Student: The target is a DUF503 domain-containing protein from Proteinivoraceae, possibly just one domain of it: MKILYIELTIHIFECDNLKRKRNIANSMAAKLKNKFNVSVAQKHDKLLNSFILGLAMVSTEYKLLIKHKEIILNFLEQLEYPIEIVEIHSEII

The binder is a nanobody that starts as: QVQLVETGGGLVQAGGSLRLSCAASGNSISNYNMGWYRQAPGKQRELVAAIYRRGYIKYADSVQGRFTISRDNAKNAVYLQMNSLTPEDTAVYFCNAAPPYRRLGDDSESYWGQGTQVTVSS

The two are predicted to dock like this:
């Protein structure tokens, strides 16, 4: 069994409200879970305009995980949130 | 596929200014995250400044307030204005380009220029 892990640091433009930050983060997590068979978690700090999004996918095939990494990242970049993905860390364990 | 060429390096006295340019060819950079990295002798390459495709800008703490990154998508170019230079800024400066879902600064997921030398004398 192999596990794809992707961790993203996300900046939200013009966000000065923790509730708005959490609403965007929750919405992004829901879209990921609806589109892909993934586990999604969020990590929030004190910053009003930044959060960390983590996701994981399991497969028996390494090649499928590499393909899904590409598809998932492209999906996230096309979402219409006022965000920038400023760090991307991934590995297949 | 993108090729990057840095220009504007040289020798400058402490307190002086330089403007680095990064010309891109082979593809438009309008959808790319762009960055300037530097490497001093015996040190690891480090991020200096980044400008992301949607406009987020990030600076290393050591250059905040002195350096300004900018981009001109019409000229397919990225710039680094360096003011108040000190000898600690002496390094080879590299331009870096990453597609939106690729990691900026990664040797396998991004494109590098050949670098331009910046030397700051006391």

Where do they meet?

Tutor: With each chain numbered sequentially, not by an antibody scheme, the binder's CDR2 loop lies along the target strand from Ile83 to Ile88 and reaches nearby His11 and Phe13. CDR3 faces a target helix bearing Lys69, Glu70, Leu73, Asn74 and Glu77. All structures and binding effects here are computed, not measured, and may be mistaken.

Student: What happens with tyrosine 52 to arginine plus arginine 53 to histidine, in CDR2?

Tutor: The predicted effect is strongly negative. Originally, Tyr52 rests against target Glu84 and Val86 and hydrogen-bonds to the Val86 backbone, while binder Arg53 forms a salt bridge with target Glu77. The mutant cannot be placed reliably, and neither edit can be blamed alone.

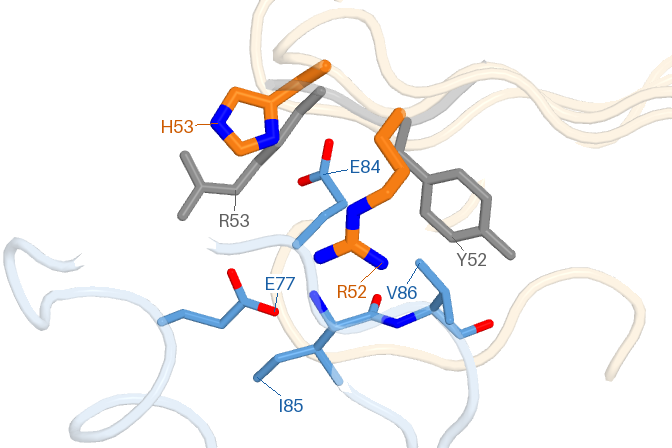
Tyrosine 52 to arginine and arginine 53 to histidine, overlaid on the earlier pose, with old side chains gray, new ones orange, and target residues including Glu77, Glu84 and Val86 blue. Here and below, any dashes link polar atoms that lie close in one sampled model; the text goes by what most predictions agree on, which may be fewer bonds.

Student: And arginine 54 to tyrosine, next along the loop?

Tutor: Its predicted effect is negative, so the starting design remains the current lead. Arg54 lies against target Phe13 and Glu84 and hydrogen-bonds to the target backbone at Glu77 and Ile83. A rigid, neutral ring may be unable to do that, though the mutant's pose is uncertain.

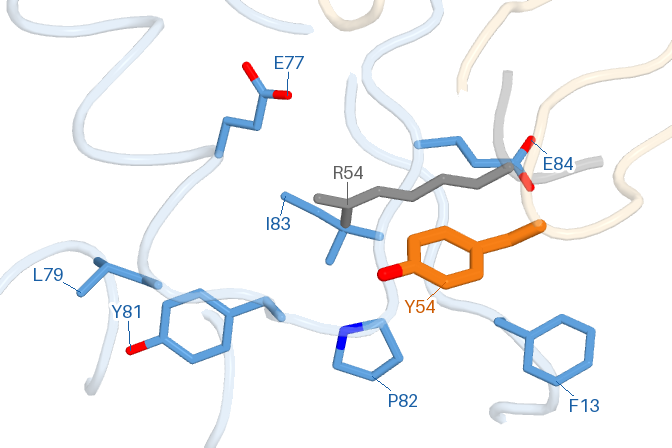
Arginine 54 to tyrosine, near target Phe13, Glu77, Ile83 and Glu84.

Student: What about arginine 54 to lysine, with arginine 102 to isoleucine in CDR3?

Tutor: The predicted effect is positive, and both edits enter the current lead. Lys54 keeps the charge and the contacts with target Phe13, Ile83 and Glu84, without the Glu77 backbone bond. Position 102 trades a salt bridge with target Glu70 for a glancing touch on Ile88, and binder Tyr101 now leans on that glutamate. Either edit could be responsible.

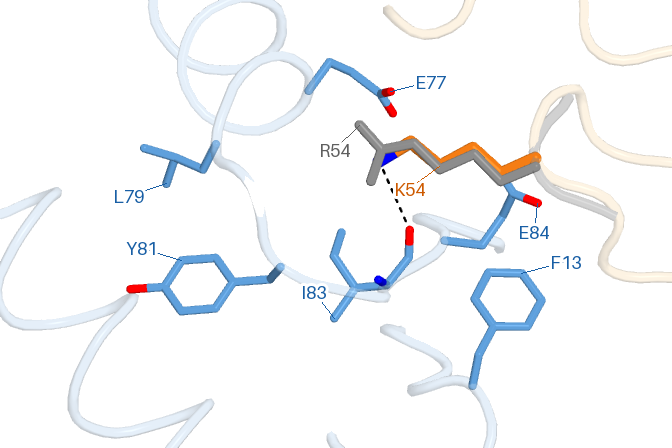
Arginine 54 to lysine, beside target Phe13, Glu77, Ile83 and Glu84.

Student: How does proline 100 to valine fare, in CDR3?

Tutor: It has a positive predicted effect and is carried forward. Valine sits against target Glu77, as proline does, and binder Arg53 now packs there too. Removing the proline ring may let the loop settle more comfortably against the helix.

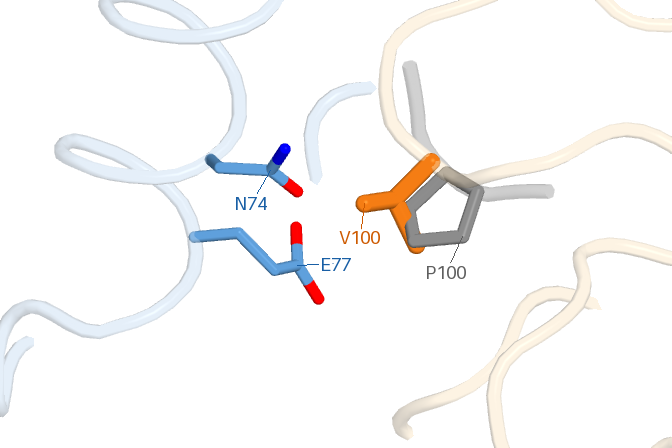
Proline 100 to valine, with target Asn74 and Glu77.

Student: Then asparagine 33 to serine in CDR1, with tyrosine 101 to tryptophan in CDR3?

Tutor: The prediction is positive, making this mutant the current lead. Neither residue at 33 touches the target consistently. Tyr101 covers target Glu70 and Leu73; tryptophan also reaches Asn74 and bonds through its backbone to Lys69. Binder Val100 gains target Leu73, while binder Arg53 gains a salt bridge to target Glu84 and a bond to the Ile85 backbone. The broader ring plausibly covers the helix better, but a contribution from Ser33 cannot be excluded.

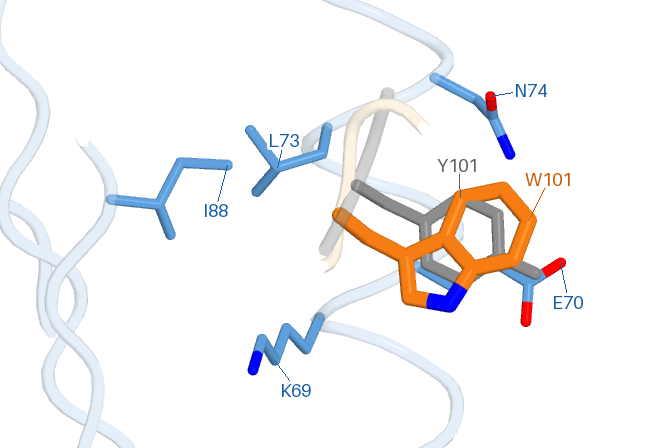
Tyrosine 101 to tryptophan, against target Lys69, Glu70, Leu73 and Asn74.

Student: What of tyrosine 56 to leucine in CDR2, plus valine 100 to isoleucine?

Tutor: The predicted effect is negative. Leu56 keeps tyrosine's contacts with target His11, Phe13 and Glu84 but misses Val86, and Ile100 exchanges target Asn74 for Ile85. Elsewhere, Tyr52 loses its bond to target Val86, Lys58 its salt bridge to target Glu87, and Trp101 its contact with target Leu73. Such scattered losses suggest that the binder shifts.

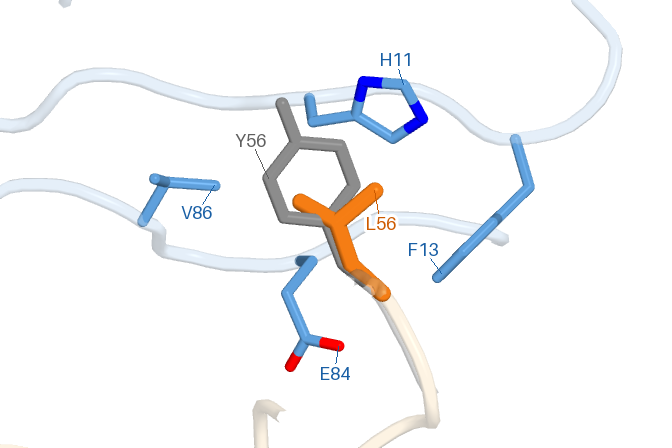
Tyrosine 56 to leucine, near target His11, Phe13, Glu84 and Val86.

Student: And tyrosine 52 to methionine with glycine 55 to histidine?

Tutor: The predicted effect is about neutral, and the current lead stands. Met52 still lies against target Glu84 and Val86, though without tyrosine's hydrogen bond. His55 keeps glycine's bond to target Glu84, which uses the binder's backbone. In this pairing, at least, packing at 52 seems to be enough.

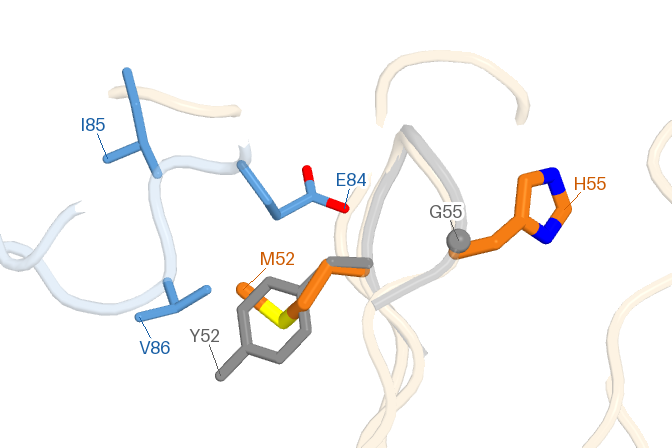
Tyrosine 52 to methionine and glycine 55 to histidine, along target Glu84, Ile85 and Val86.

Student: What does isoleucine 102 to threonine do?

Tutor: It has a large negative predicted effect. Both side chains merely graze target Ile88, so the local contacts don't explain it. Over in CDR2, Arg53 loses its salt bridge to target Glu84 and its bond to the Ile85 backbone, hinting that isoleucine supports the interface indirectly.

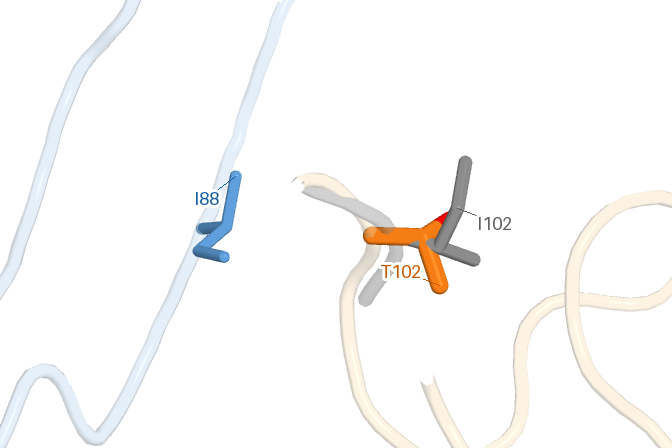
Isoleucine 102 to threonine, beside target Ile88.

Student: How about lysine 54 to arginine, restoring the original residue?

Tutor: That is strongly negative in the prediction. Arginine keeps lysine's contacts, which by now include the target Glu77 backbone, and adds a Glu77 salt bridge and bonds to the backbone of target Leu79 and Tyr81. But binder Arg53 loses those same links to target Glu84 and Ile85, and Val100 leaves target Leu73. Arginine may win its extra bonds at its neighbors' expense, so judge an edit across the whole interface.

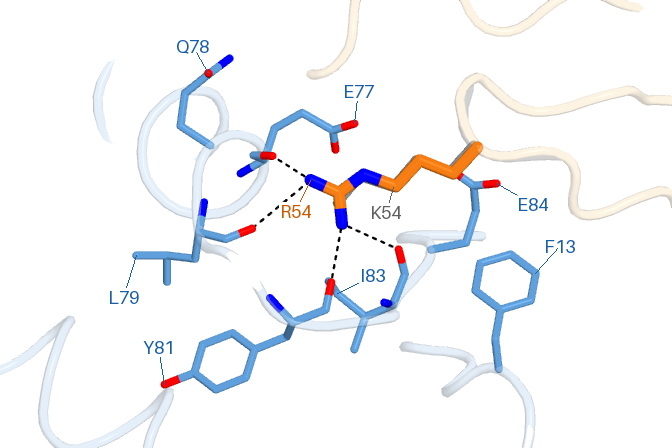
Lysine 54 to arginine, among target Phe13, Glu77, Leu79, Tyr81 and Ile83.

Student: Next, lysine 58 to tryptophan in CDR2 and arginine 103 to phenylalanine in CDR3?

Tutor: Together their predicted effect is very negative. In the current lead, Lys58 pairs with target Glu87, while Arg103 only brushes target Ile88. The mutant has no dependable pose. Removing positive charges probably suits this glutamate-rich surface poorly, though the edits aren't separated.

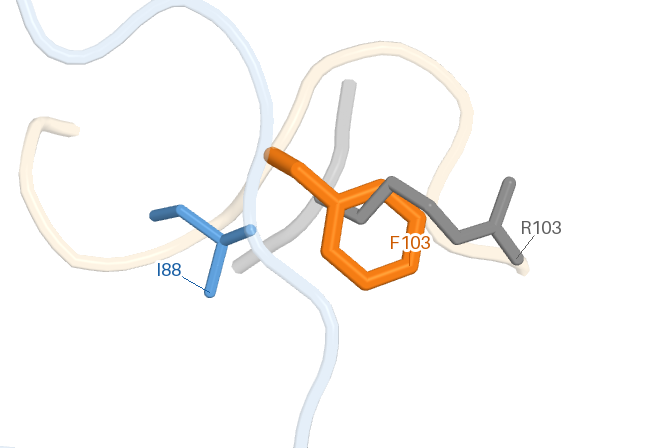
Arginine 103 to phenylalanine, near target Ile88.

Student: What about valine 100 to proline with tryptophan 101 to leucine?

Tutor: The predicted effect is negative by a wide margin. Val100 touches target Leu73, Asn74 and Glu77, whereas proline here holds no lasting contact. Leu101 covers that patch but abandons target Lys69 and Glu70. Although Lys54 gains a salt bridge to target Glu77, Arg53 loses its bridge to target Glu84 and its bond to Ile85. The new pair apparently covers too little helix.

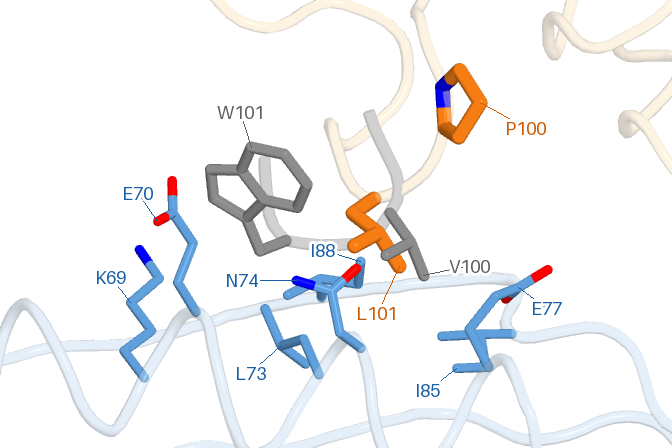
Valine 100 to proline and tryptophan 101 to leucine, facing target Lys69, Glu70, Leu73, Asn74 and Glu77.

Student: And lysine 54 to tyrosine?

Tutor: A strongly negative effect is predicted, with no trustworthy placement. Lysine can lay its slender chain against target Phe13 while offering its amine to backbone oxygens. Since tyrosine and arginine both fall short of it, slimness may matter here as well as charge.

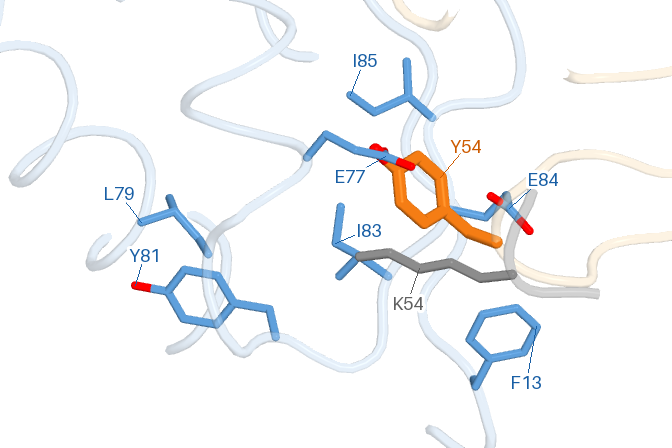
Lysine 54 to tyrosine, overlaid on the earlier pose near target Phe13, Glu77, Ile83 and Glu84.

Student: What follows from tryptophan 101 to asparagine?

Tutor: The predicted effect is heavily negative. Asn101 touches target Leu73 and hydrogen-bonds to Asn74, but gives up Lys69 and Glu70. Binder Arg53 also loses its packing against target Glu77, its Glu84 salt bridge and its Ile85 bond. A small polar group seems a poor substitute for a broad ring.

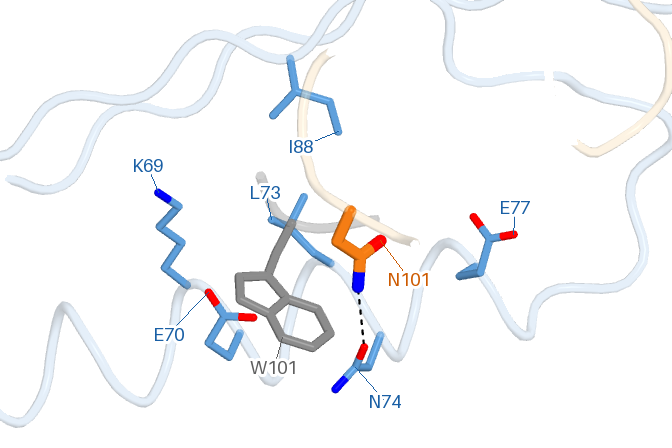
Tryptophan 101 to asparagine, with target Lys69, Glu70, Leu73 and Asn74.

Student: How does tyrosine 52 to glutamine come out?

Tutor: Sharply negative in the prediction, and too uncertain in pose to read new contacts. Glutamine is close in size to methionine, which is tolerated alongside His55, but much more polar. That suggests target Val86 prefers a hydrophobic neighbor.

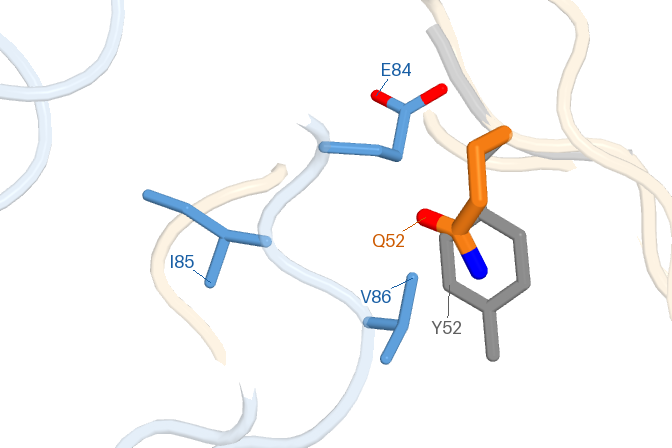
Tyrosine 52 to glutamine, superimposed on the earlier pose by target Glu84, Ile85 and Val86.

Student: And glycine 55 to tryptophan with tryptophan 101 to arginine?

Tutor: Their predicted effect is strongly negative, and no clear binding arrangement emerges. Bulk at 55 might disturb its backbone bond to target Glu84, or arginine might cover target Leu73 less well than tryptophan. This mutant cannot distinguish those possibilities.

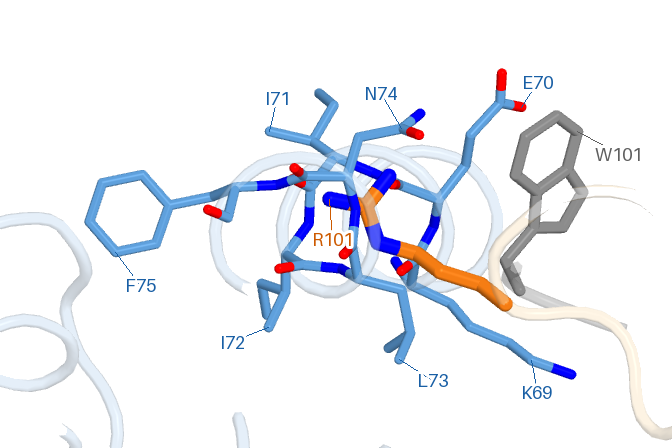
Tryptophan 101 to arginine, set on the earlier pose against target Lys69, Glu70, Leu73 and Asn74.

Student: What about tyrosine 56 to lysine?

Tutor: The negative predicted effect is large. Lys56 still meets target His11, Phe13 and Glu84, but loses Val86 and its own backbone bond to Glu84. A flat ring probably fills this patch better, and a nearby glutamate doesn't guarantee that positive charge helps.

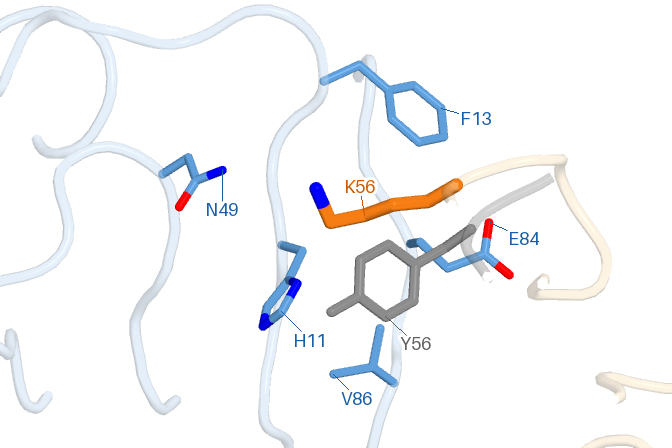
Tyrosine 56 to lysine, beside target His11, Phe13, Glu84 and Val86.

Student: And arginine 53 to histidine on its own?

Tutor: Alone, its predicted effect is very negative. Arg53 forms salt bridges with target Glu77 and Glu84 and bonds to the Ile85 backbone, whereas histidine reaches only Glu77. Lys54 picks up a salt bridge to target Glu77, but Val100 loses target Leu73 and Asn74. Shorter and mostly uncharged, histidine seems unable to span helix and strand.

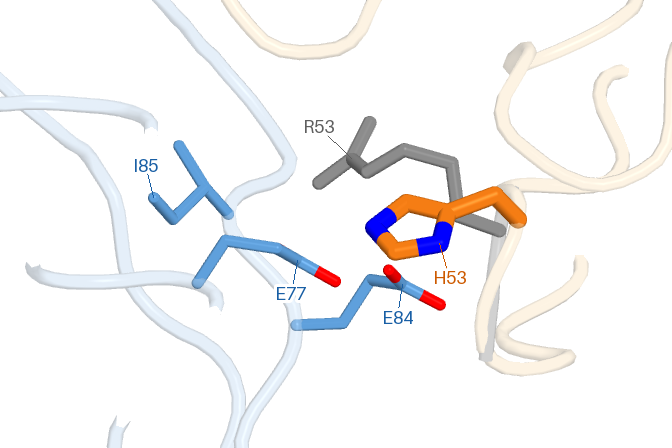
Arginine 53 to histidine, with target Glu77, Glu84 and Ile85.

Student: What happens with tyrosine 52 to lysine plus lysine 54 to asparagine?

Tutor: The effect is predicted to be strongly negative. Without a credible pose, the reasons are conjecture: Lys52 puts a charge where the ring meets target Val86, and Asn54 may be too short to reach the target backbone at Glu77 and Ile83.

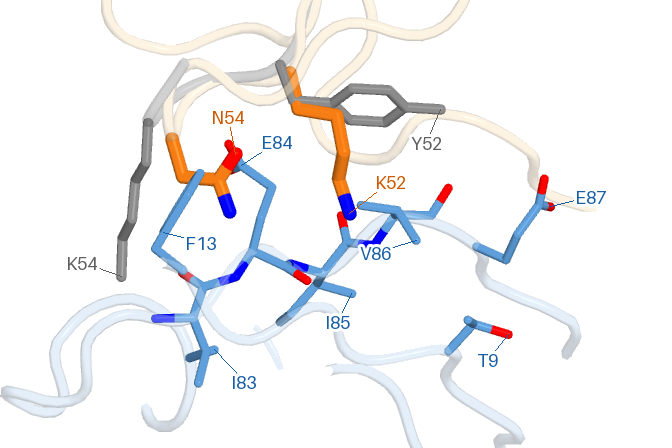
Tyrosine 52 to lysine and lysine 54 to asparagine, overlaid on the earlier pose near target Phe13, Ile83, Glu84 and Val86.

Student: And tyrosine 52 to phenylalanine with tyrosine 56 to asparagine?

Tutor: This pair has a large negative predicted effect and leaves the pose unresolved. Phe52 keeps the ring but lacks the hydroxyl, while Asn56 removes the ring facing target His11 and Phe13. The other mutants at 56 make that edit the likelier cause, but it isn't isolated.

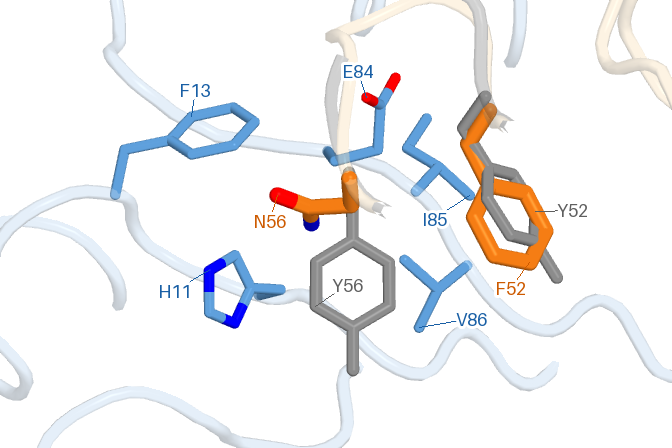
Tyrosine 52 to phenylalanine and tyrosine 56 to asparagine, placed on the earlier pose by target His11, Phe13, Glu84 and Val86.

Student: Which design is best overall?

Tutor: The current lead, carrying Ser33, Lys54, Val100, Trp101 and Ile102. Its predicted effect relative to the start is strongly positive, and its interface is modelled with confidence: QVQLVETGGGLVQAGGSLRLSCAASGNSISNYSMGWYRQAPGKQRELVAAIYRKGYIKYADSVQGRFTISRDNAKNAVYLQMNSLTPEDTAVYFCNAAPVWIRLGDDSESYWGQGTQVTVSS

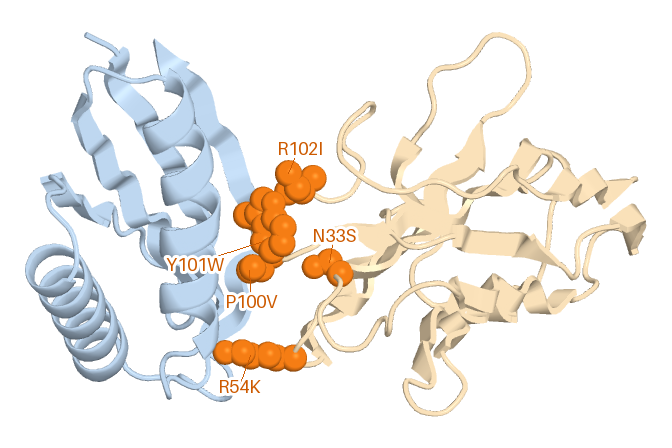
The whole final complex, with the target pale blue, the binder pale orange and side chains that differ from the start as orange spheres.

Student: So what does this target want from a binder?

Tutor: In CDR2, the predictions favor precisely placed positive charges: Arg53 between target Glu77 and Glu84, a slim Lys54 reaching the target backbone, and Lys58 opposite target Glu87. Binder positions 53 to 56 also hold target Glu84 through their backbone. Position 52 appears to need hydrophobic bulk against target Val86, and 56 an aromatic ring over target His11 and Phe13.

In CDR3, they favor compact, nonpolar Val100 and broad Trp101 against the helix, with Ile102 retained despite its faint contact. They disfavor small polar replacements at 101 and 102, glutamine at 52, histidine at 53, arginine or tyrosine at 54, and lysine at 56. They also warn against edits that gain local contacts while loosening the hold of binder Arg53 on the target strand.